Engineer: A tryptophan stands out among the helical residues of this site, on an SCP2 domain-containing protein from Actinomycetes.

The target sequence is: MANEEECRAALDLIRARLAKVHPELFAEHVVERTISCRISDLGLTLHSAIHRGGLDPFEPAEDARPAQVRLTVSSDDLVALANDELHAAKAWATGRLKVEAGFRDLLRLRKLL

The starting minibinder, of 75 residues, is: SDEEEERYYEVVFFAFILPRVGAGEVAREIVKEARESREKAIELVEKLLKEFRENNGNEEVIEALEAILEVLQEN

Predicted structure:
């Protein structure tokens, strides 16, 4: 069981990896989306957004409004994803990663994988 | 191999978008073919794209098929 600090570090590592994604994914205003990551075993939800400049740091939010893209994962699995020890699509297929998003947002995930 | 397994799961992920737009039978065919042969899955998806494009097919289905084809064609 990883703690909150380890999970935040994992998310920063994922953000750094995504910074290498092709710039056109971040260049258009239509790609801006709110994102949340619920860390199920810690009862913690962190919020971010993806936009032209990249993926924002994940921070707690006082507003409980649902994000447009909602991820749910355990603390240990989040660390495994960040360390490239768990593949995202396989984690989704085996129930370790839950992804809730609209149709077009699911298609956009291809550009980030 | 690990690369082939990872590619397969990515295909499955994007194929499961298709039921949301009424193309669940197409998704099942693609997943079945991709499990057996990457090359045959590419041929199937290319055929489907041609058919949907030429018959003014659902644009959302076309977009999903394009995403699946990109995954299948990755190194």
């Amino acid at each position: 069981m990883a703690n909150e600090e380890e999970c935040r570090a994992a998310l920063d590592l994922i953000r750094a990896r995504l910074a290498k994604v092709h710039p056109e994914l971040f260049a258009e205003h239509v790609v801006e989306r709110t994102i949340s990551c619920r860390i199920s075993d810690l009862g913690l939800t962190l919020h971010s957004a993806i936009h032209r400049g990249g993926l924002d740091p994940f921070e707690p939010a006082e507003d409980a409004r649902p994000a447009q893209v909602r991820l749910t994962v355990s603390s240990d699995d989040l660390v495994a994803l960040a360390n490239d020890e768990l593949h995202a699509a396989k984690a989704w297929a085996t129930g370790r990663l839950k992804v809730e998003a609209g149709f077009r947002d699911l298609l956009r995930l291809r550009k980030l994988l | 191999s690990d690369e082939e397994e990872e590619r397969y799961y990515e295909v499955v992920f994007f194929a499961f978008i298709l039921p949301r737009v009424g193309a669940g039978e197409v998704a099942r065919e693609i997943v079945k073919e991709a499990r057996e042969s990457r090359e045959k899955a590419i041929e199937l998806v290319e055929k489907l794209l041609k058919e949907f494009r030429e018959n003014n097919g659902n644009e959302e289905v076309i977009e999903a098929l394009e995403a699946i084809l990109e995954v299948l064609q990755e190194n």

How do they meet?

Analyst: Every structure and outcome here is a computed prediction, plausible but not confirmed by measurement. The binder's first helix lies across the target's Trp92 and its hydrophobic neighbours Phe103, Leu106 and Leu107. Glutamates in and just after the binder's fourth helix pair with the target's Arg104, Arg110 and Lys111. Each round makes swaps in the best binder so far, the reference, and is judged against it.

Engineer: After p.Arg20Ile, in the first helix, how well does this binder bind?

Analyst: Less well than before, the model predicts. Binder Arg20 hydrogen-bonds to the backbone of target Ala101 and rests against target Leu106. The variant has no reliable placement, but an isoleucine side chain cannot donate that bond, which may explain the loss.

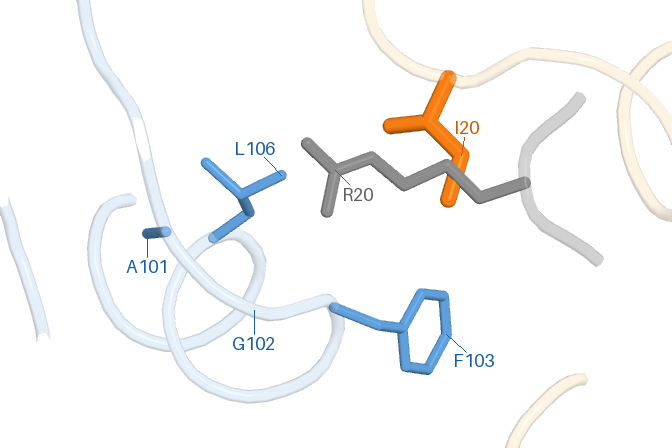
The p.Arg20Ile swap is overlaid on the reference pose, with the old side chain gray, the new one orange, and target Ala101, Gly102, Phe103 and Leu106 blue. Here and below, any dashes link polar atoms that lie close in one sampled model; the description keeps to bonds found in a majority of the models.

Engineer: What does p.Phe13Gln do to binding?

Analyst: It weakens predicted binding. Phe13, midway along the binder's first helix, lies against target Trp92 and Leu109. The variant's pose is uncertain, though a polar amide probably suits that greasy surface poorly.

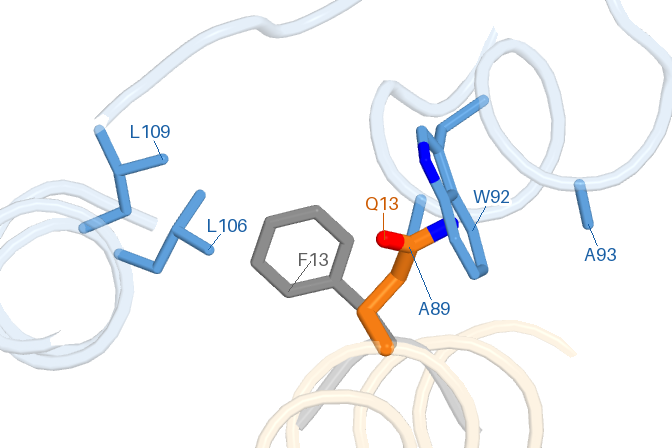
The p.Phe13Gln swap is overlaid on the reference pose near target Trp92, Leu106 and Leu109.

Engineer: Is the binder worse than the reference after p.Phe14Gln, next door?

Analyst: Yes, it is expected to bind worse. The binder's ring touches target Leu107, Leu109, Arg110 and Leu113. Glutamine likely gives up much of that nonpolar contact, although no dependable structure shows it.

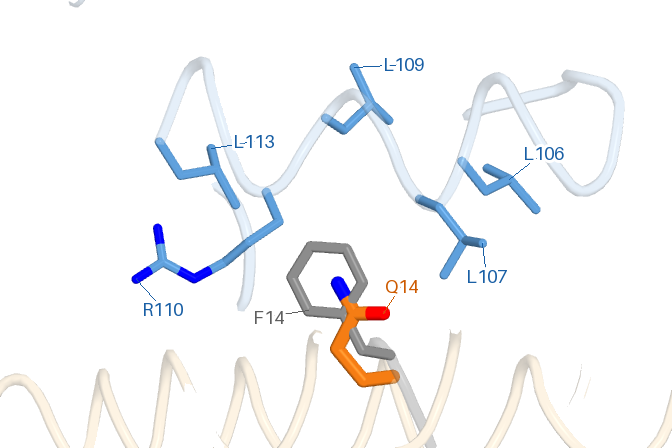
The p.Phe14Gln swap is overlaid on the reference pose near target Leu107, Leu109, Arg110 and Leu113.

Engineer: Does the variant with p.Glu6Ser and p.Ile17Tyr enhance binding?

Analyst: No, it reduces modelled binding. In the binder's first helix, Glu6 leans on target His87, while Ile17 sits among target Phe103, Leu106 and Leu107. Serine may be too short or tyrosine too bulky, but the geometry is unresolved and their effects cannot be separated.

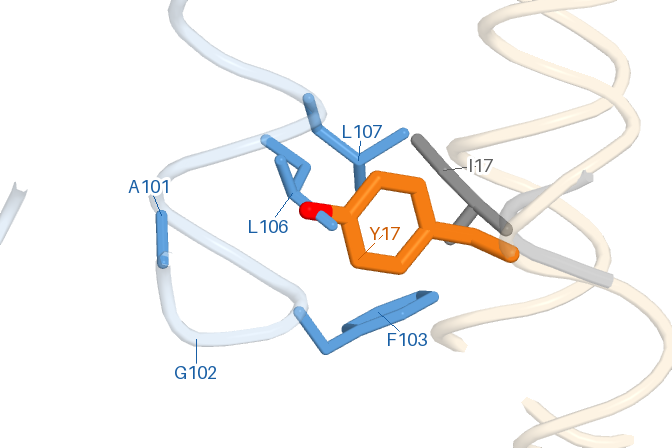
The p.Ile17Tyr swap is overlaid on the reference pose near target Phe103, Leu106 and Leu107.

Engineer: How well does it bind after p.Glu10Thr and p.Phe14Asp?

Analyst: Probably less well, by the prediction. Binder Glu10 hydrogen-bonds to target His87, which threonine may not reach. Aspartate would put a charge beside the target leucines that binder Phe14 covers. Either could hurt, and the new contacts are unknown.

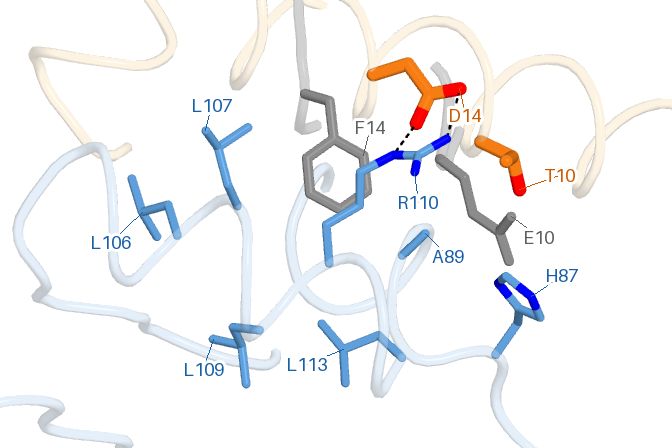
The p.Glu10Thr and p.Phe14Asp swaps appear with target His87, Leu107, Leu109 and Arg110.

Engineer: What does p.Glu6Ala do on its own?

Analyst: It weakens computed binding. The variant cannot be placed with confidence, but a methyl group plausibly falls short of target His87, which the glutamate touches. The starting design remains the reference.

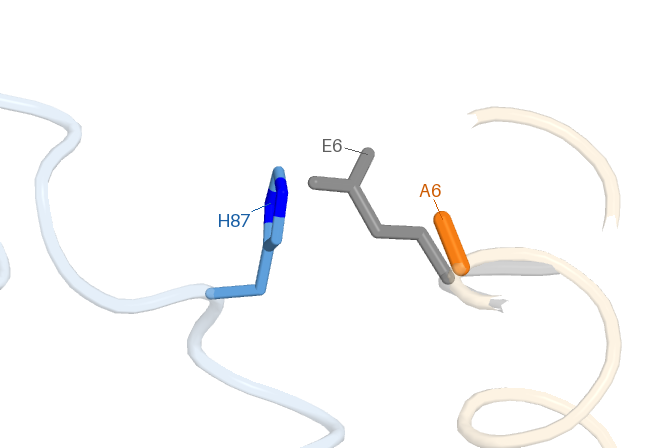
The p.Glu6Ala swap appears with target His87.

Engineer: Is the binder worse after p.Glu6Asn and p.Val71Ile?

Analyst: No, it is predicted to bind better. Binder Asn6 keeps the contact with target His87 without a charge. In the binder's fourth helix, Val71 only grazes target Arg110, whereas the larger isoleucine settles against it. Binder Phe13 also gains target Leu106. Neither swap can take the credit alone, and both enter the reference.

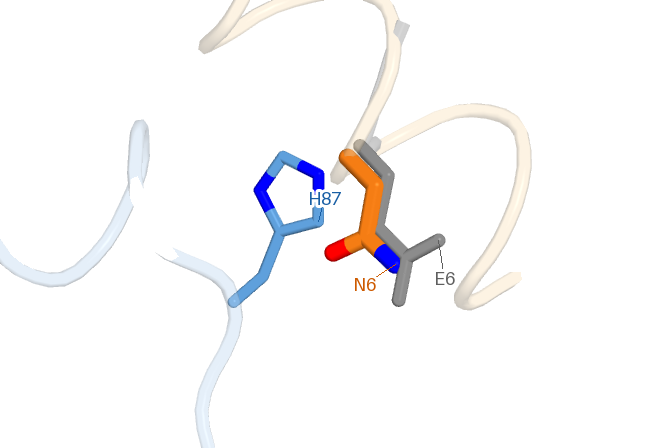
The p.Glu6Asn swap appears with target His87.

Engineer: Does p.Ile17Leu enhance binding?

Analyst: Yes, it enhances predicted binding. Both side chains touch target Phe103, Leu106 and Leu107, and binder Ala64 now meets that phenylalanine too. Leucine branches farther from the backbone and generally favors helices, so it may fit more comfortably. It is carried forward.

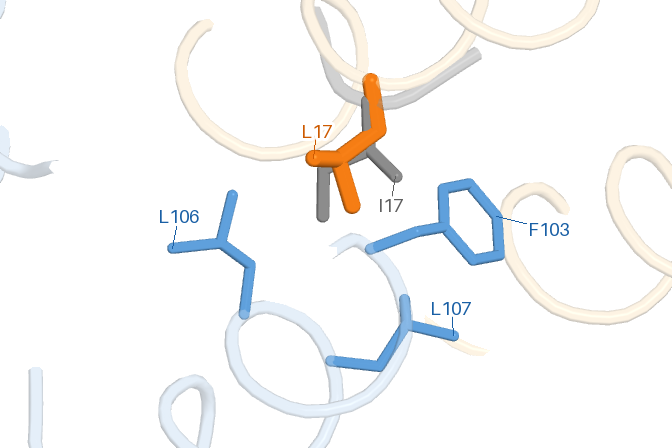
The p.Ile17Leu swap appears with target Phe103, Leu106 and Leu107.

Engineer: After p.Phe13Met, how well does it bind?

Analyst: Far less well, in the model. In the current reference, binder Phe13 touches target Trp92, Val99, Leu106 and Leu113. Methionine keeps Trp92 and Leu113 and adds target Ala89, but leaves the others. Among shifts nearby, binder Glu10 loses its hydrogen bond to target His87, and binder Val12 moves from target Trp92 to Ala93. A rigid ring may seat the helix better than a flexible chain.

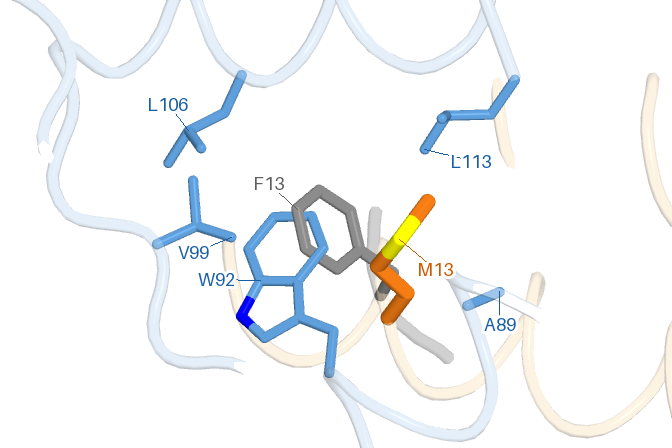
The p.Phe13Met swap appears with target Ala89, Trp92, Val99, Leu106 and Leu113.

Engineer: What does p.Leu17Arg do to binding?

Analyst: It weakens predicted binding sharply. No trustworthy pose emerges, but arginine would bring a charge among target Phe103, Leu106 and Leu107, where shedding its water is probably costly.

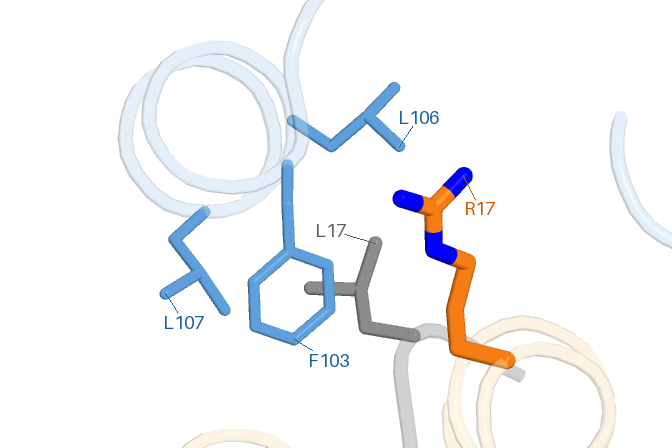
The p.Leu17Arg swap appears with target Phe103, Leu106 and Leu107.

Engineer: Is the binder worse than the reference after p.Leu17Lys?

Analyst: Yes, it is expected to bind much worse. The placement is again uncertain. Lysine's hydrocarbon stem apparently cannot make up for a charged tip in the nonpolar patch that leucine fills. Binder Leu17 stays.

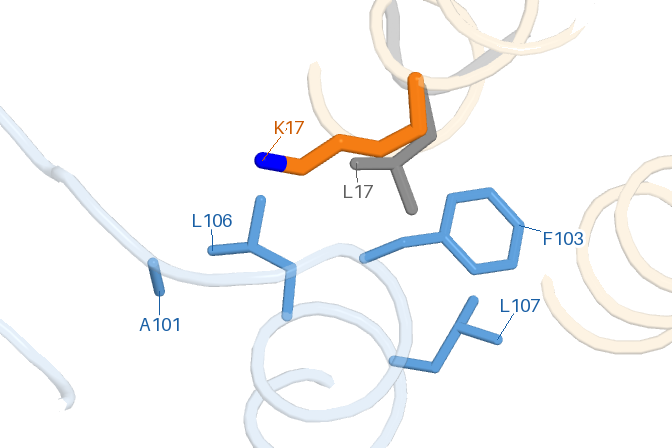
The p.Leu17Lys swap is overlaid on the reference pose near target Phe103, Leu106 and Leu107.

Engineer: Does p.Glu5Gln, early in the first helix, enhance binding?

Analyst: No, it reduces computed binding. The salt bridge to target Lys90 becomes a hydrogen bond, which likely costs electrostatic attraction. Binder Phe13 and Phe14 also leave target Leu113, although binder Ile71 and Glu74 pick up target Arg110.

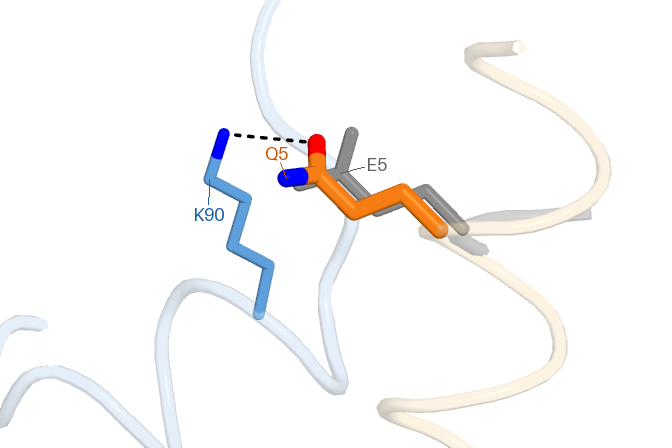
The p.Glu5Gln swap appears with target Lys90.

Engineer: How well does it bind after p.Glu10Asn and p.Glu60Val?

Analyst: Far less well, the prediction says. Binder Glu10 hydrogen-bonds to target His87, and Glu60, in the binder's fourth helix, lies against target Phe103. Both replacements are shorter and uncharged, but with paired swaps and no settled pose, the cause stays open.

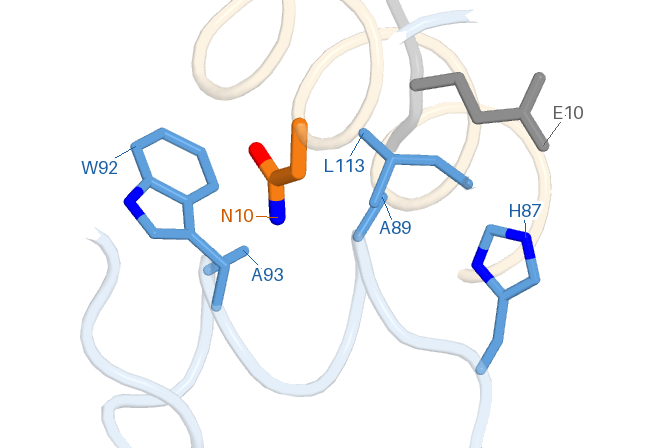
The p.Glu10Asn swap is overlaid on the reference pose near target His87, Ala89 and Trp92.

Engineer: What does p.Glu70Leu, in the fourth helix, do?

Analyst: It weakens modelled binding. Binder Glu70 forms salt bridges with target Arg110 and Lys111, while leucine finds no lasting partner. This basic edge of the site seems to reward an acid here.

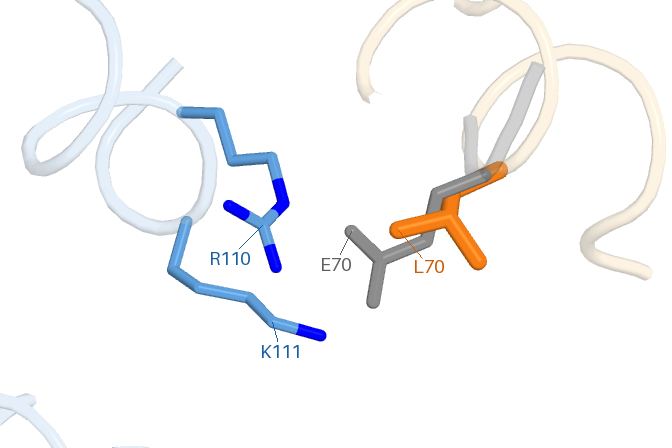
The p.Glu70Leu swap appears with target Arg110 and Lys111.

Engineer: Is the binder worse after p.Tyr9Val?

Analyst: Yes, predicted binding is far worse. Tyr9, in the binder's first helix, spreads over target Ala89, Lys90 and Ala93. The variant's contacts are unclear, but a small, branched valine probably cannot cover that stretch as a broad ring does.

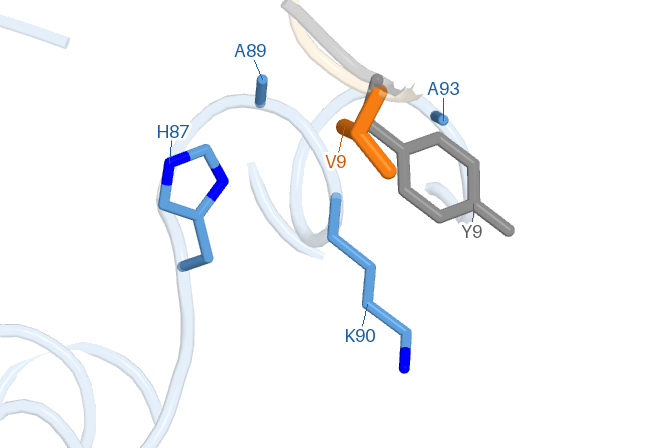
The p.Tyr9Val swap is overlaid on the reference pose near target Ala89, Lys90 and Ala93.

Engineer: Does p.Phe16Tyr, in the same helix, enhance binding?

Analyst: No, computed binding is about the same. Either ring rests on target Trp92, so the added hydroxyl appears tolerated. Contacts with target Leu113 drop away and those with target Arg110 rearrange, with no clear net effect. The reference keeps Phe16.

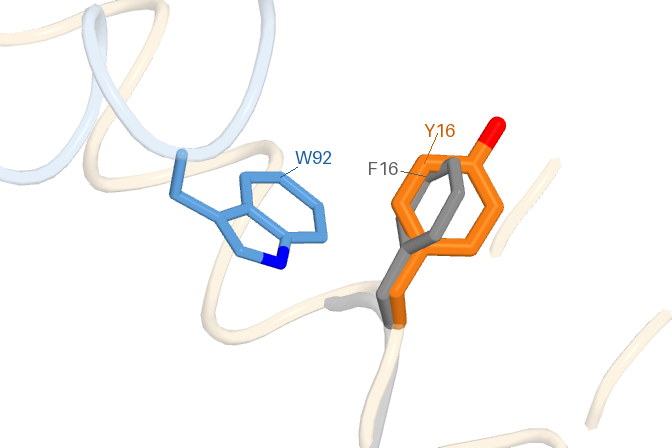
The p.Phe16Tyr swap appears with target Trp92.

Engineer: After p.Ala67Val, in the fourth helix, how well does it bind?

Analyst: Probably better than before, by the model. Alanine scarcely reaches target Leu107 and Arg110, while valine presses against both. Its extra methyl groups likely fill a gap beside the leucine and the arginine's hydrocarbon stem. The swap joins the reference.

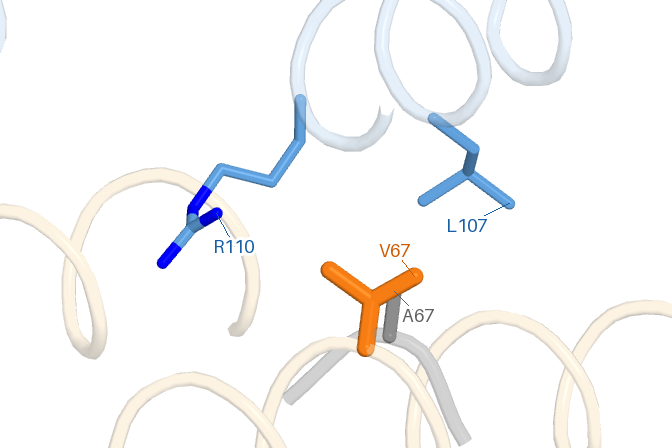
The p.Ala67Val swap appears with target Leu107 and Arg110.

Engineer: What do p.Glu10Asp and p.Ala64Tyr do together?

Analyst: They greatly weaken predicted binding. Binder Asp10 keeps the hydrogen bond to target His87 and the reference's salt bridge to target Arg110, but loses target Ala89. Tyr64, in the binder's fourth helix, touches target Phe103 as alanine does. Around that ring, however, binder Val21 and Glu60 give way to binder Phe14 and Glu63, and binder Val12 leaves target Trp92. The shorter acid or the larger ring may shift the interface, and this round cannot say which.

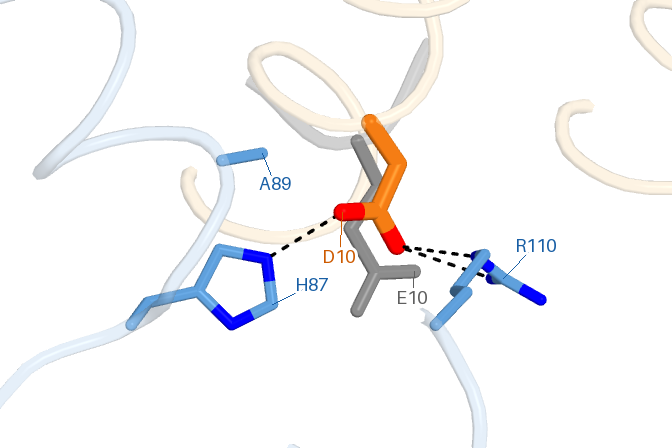
The p.Glu10Asp swap appears with target His87, Ala89 and Arg110.

Engineer: Which design ranks best overall?

Analyst: The one carrying p.Glu6Asn, p.Ile17Leu, p.Ala67Val and p.Val71Ile. It is predicted to bind far better than the start, with a confidently modelled interface.

Its sequence is: SDEEENRYYEVVFFAFLLPRVGAGEVAREIVKEARESREKAIELVEKLLKEFRENNGNEEVIEALEVILEILQEN

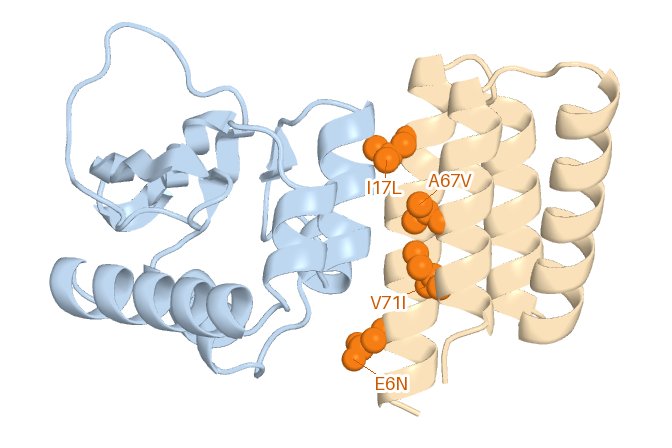
The whole complex shows the target in pale blue, the binder in pale orange and the changed side chains as orange spheres.

Engineer: So what does this target want from a binder?

Analyst: The predictions favor a hydrophobic face on the binder's first helix. That means rings at Tyr9 over target Ala89 and Ala93, at Phe13 against target Trp92, and at Phe14 beside target Leu107. Binder position 16 accepts phenylalanine or tyrosine, and position 17 does best with leucine. On the binder's fourth helix, modest nonpolar bulk toward target Arg110 is favored: Val67, and possibly Ile71, which is judged only alongside Asn6.

Around that core, they favor matched polar partners: binder Glu5 for target Lys90, binder Asn6 and Glu10 for target His87, and binder Arg20 for the backbone of target Ala101. An acid is also preferred at binder position 70, though its salt bridges do not persist in the final model. They disfavor positive charge at binder position 17, glutamine at 13 or 14, methionine at 13, small side chains at 6 or 9, and uncharged replacements for the binder's Glu5, Arg20 or Glu70.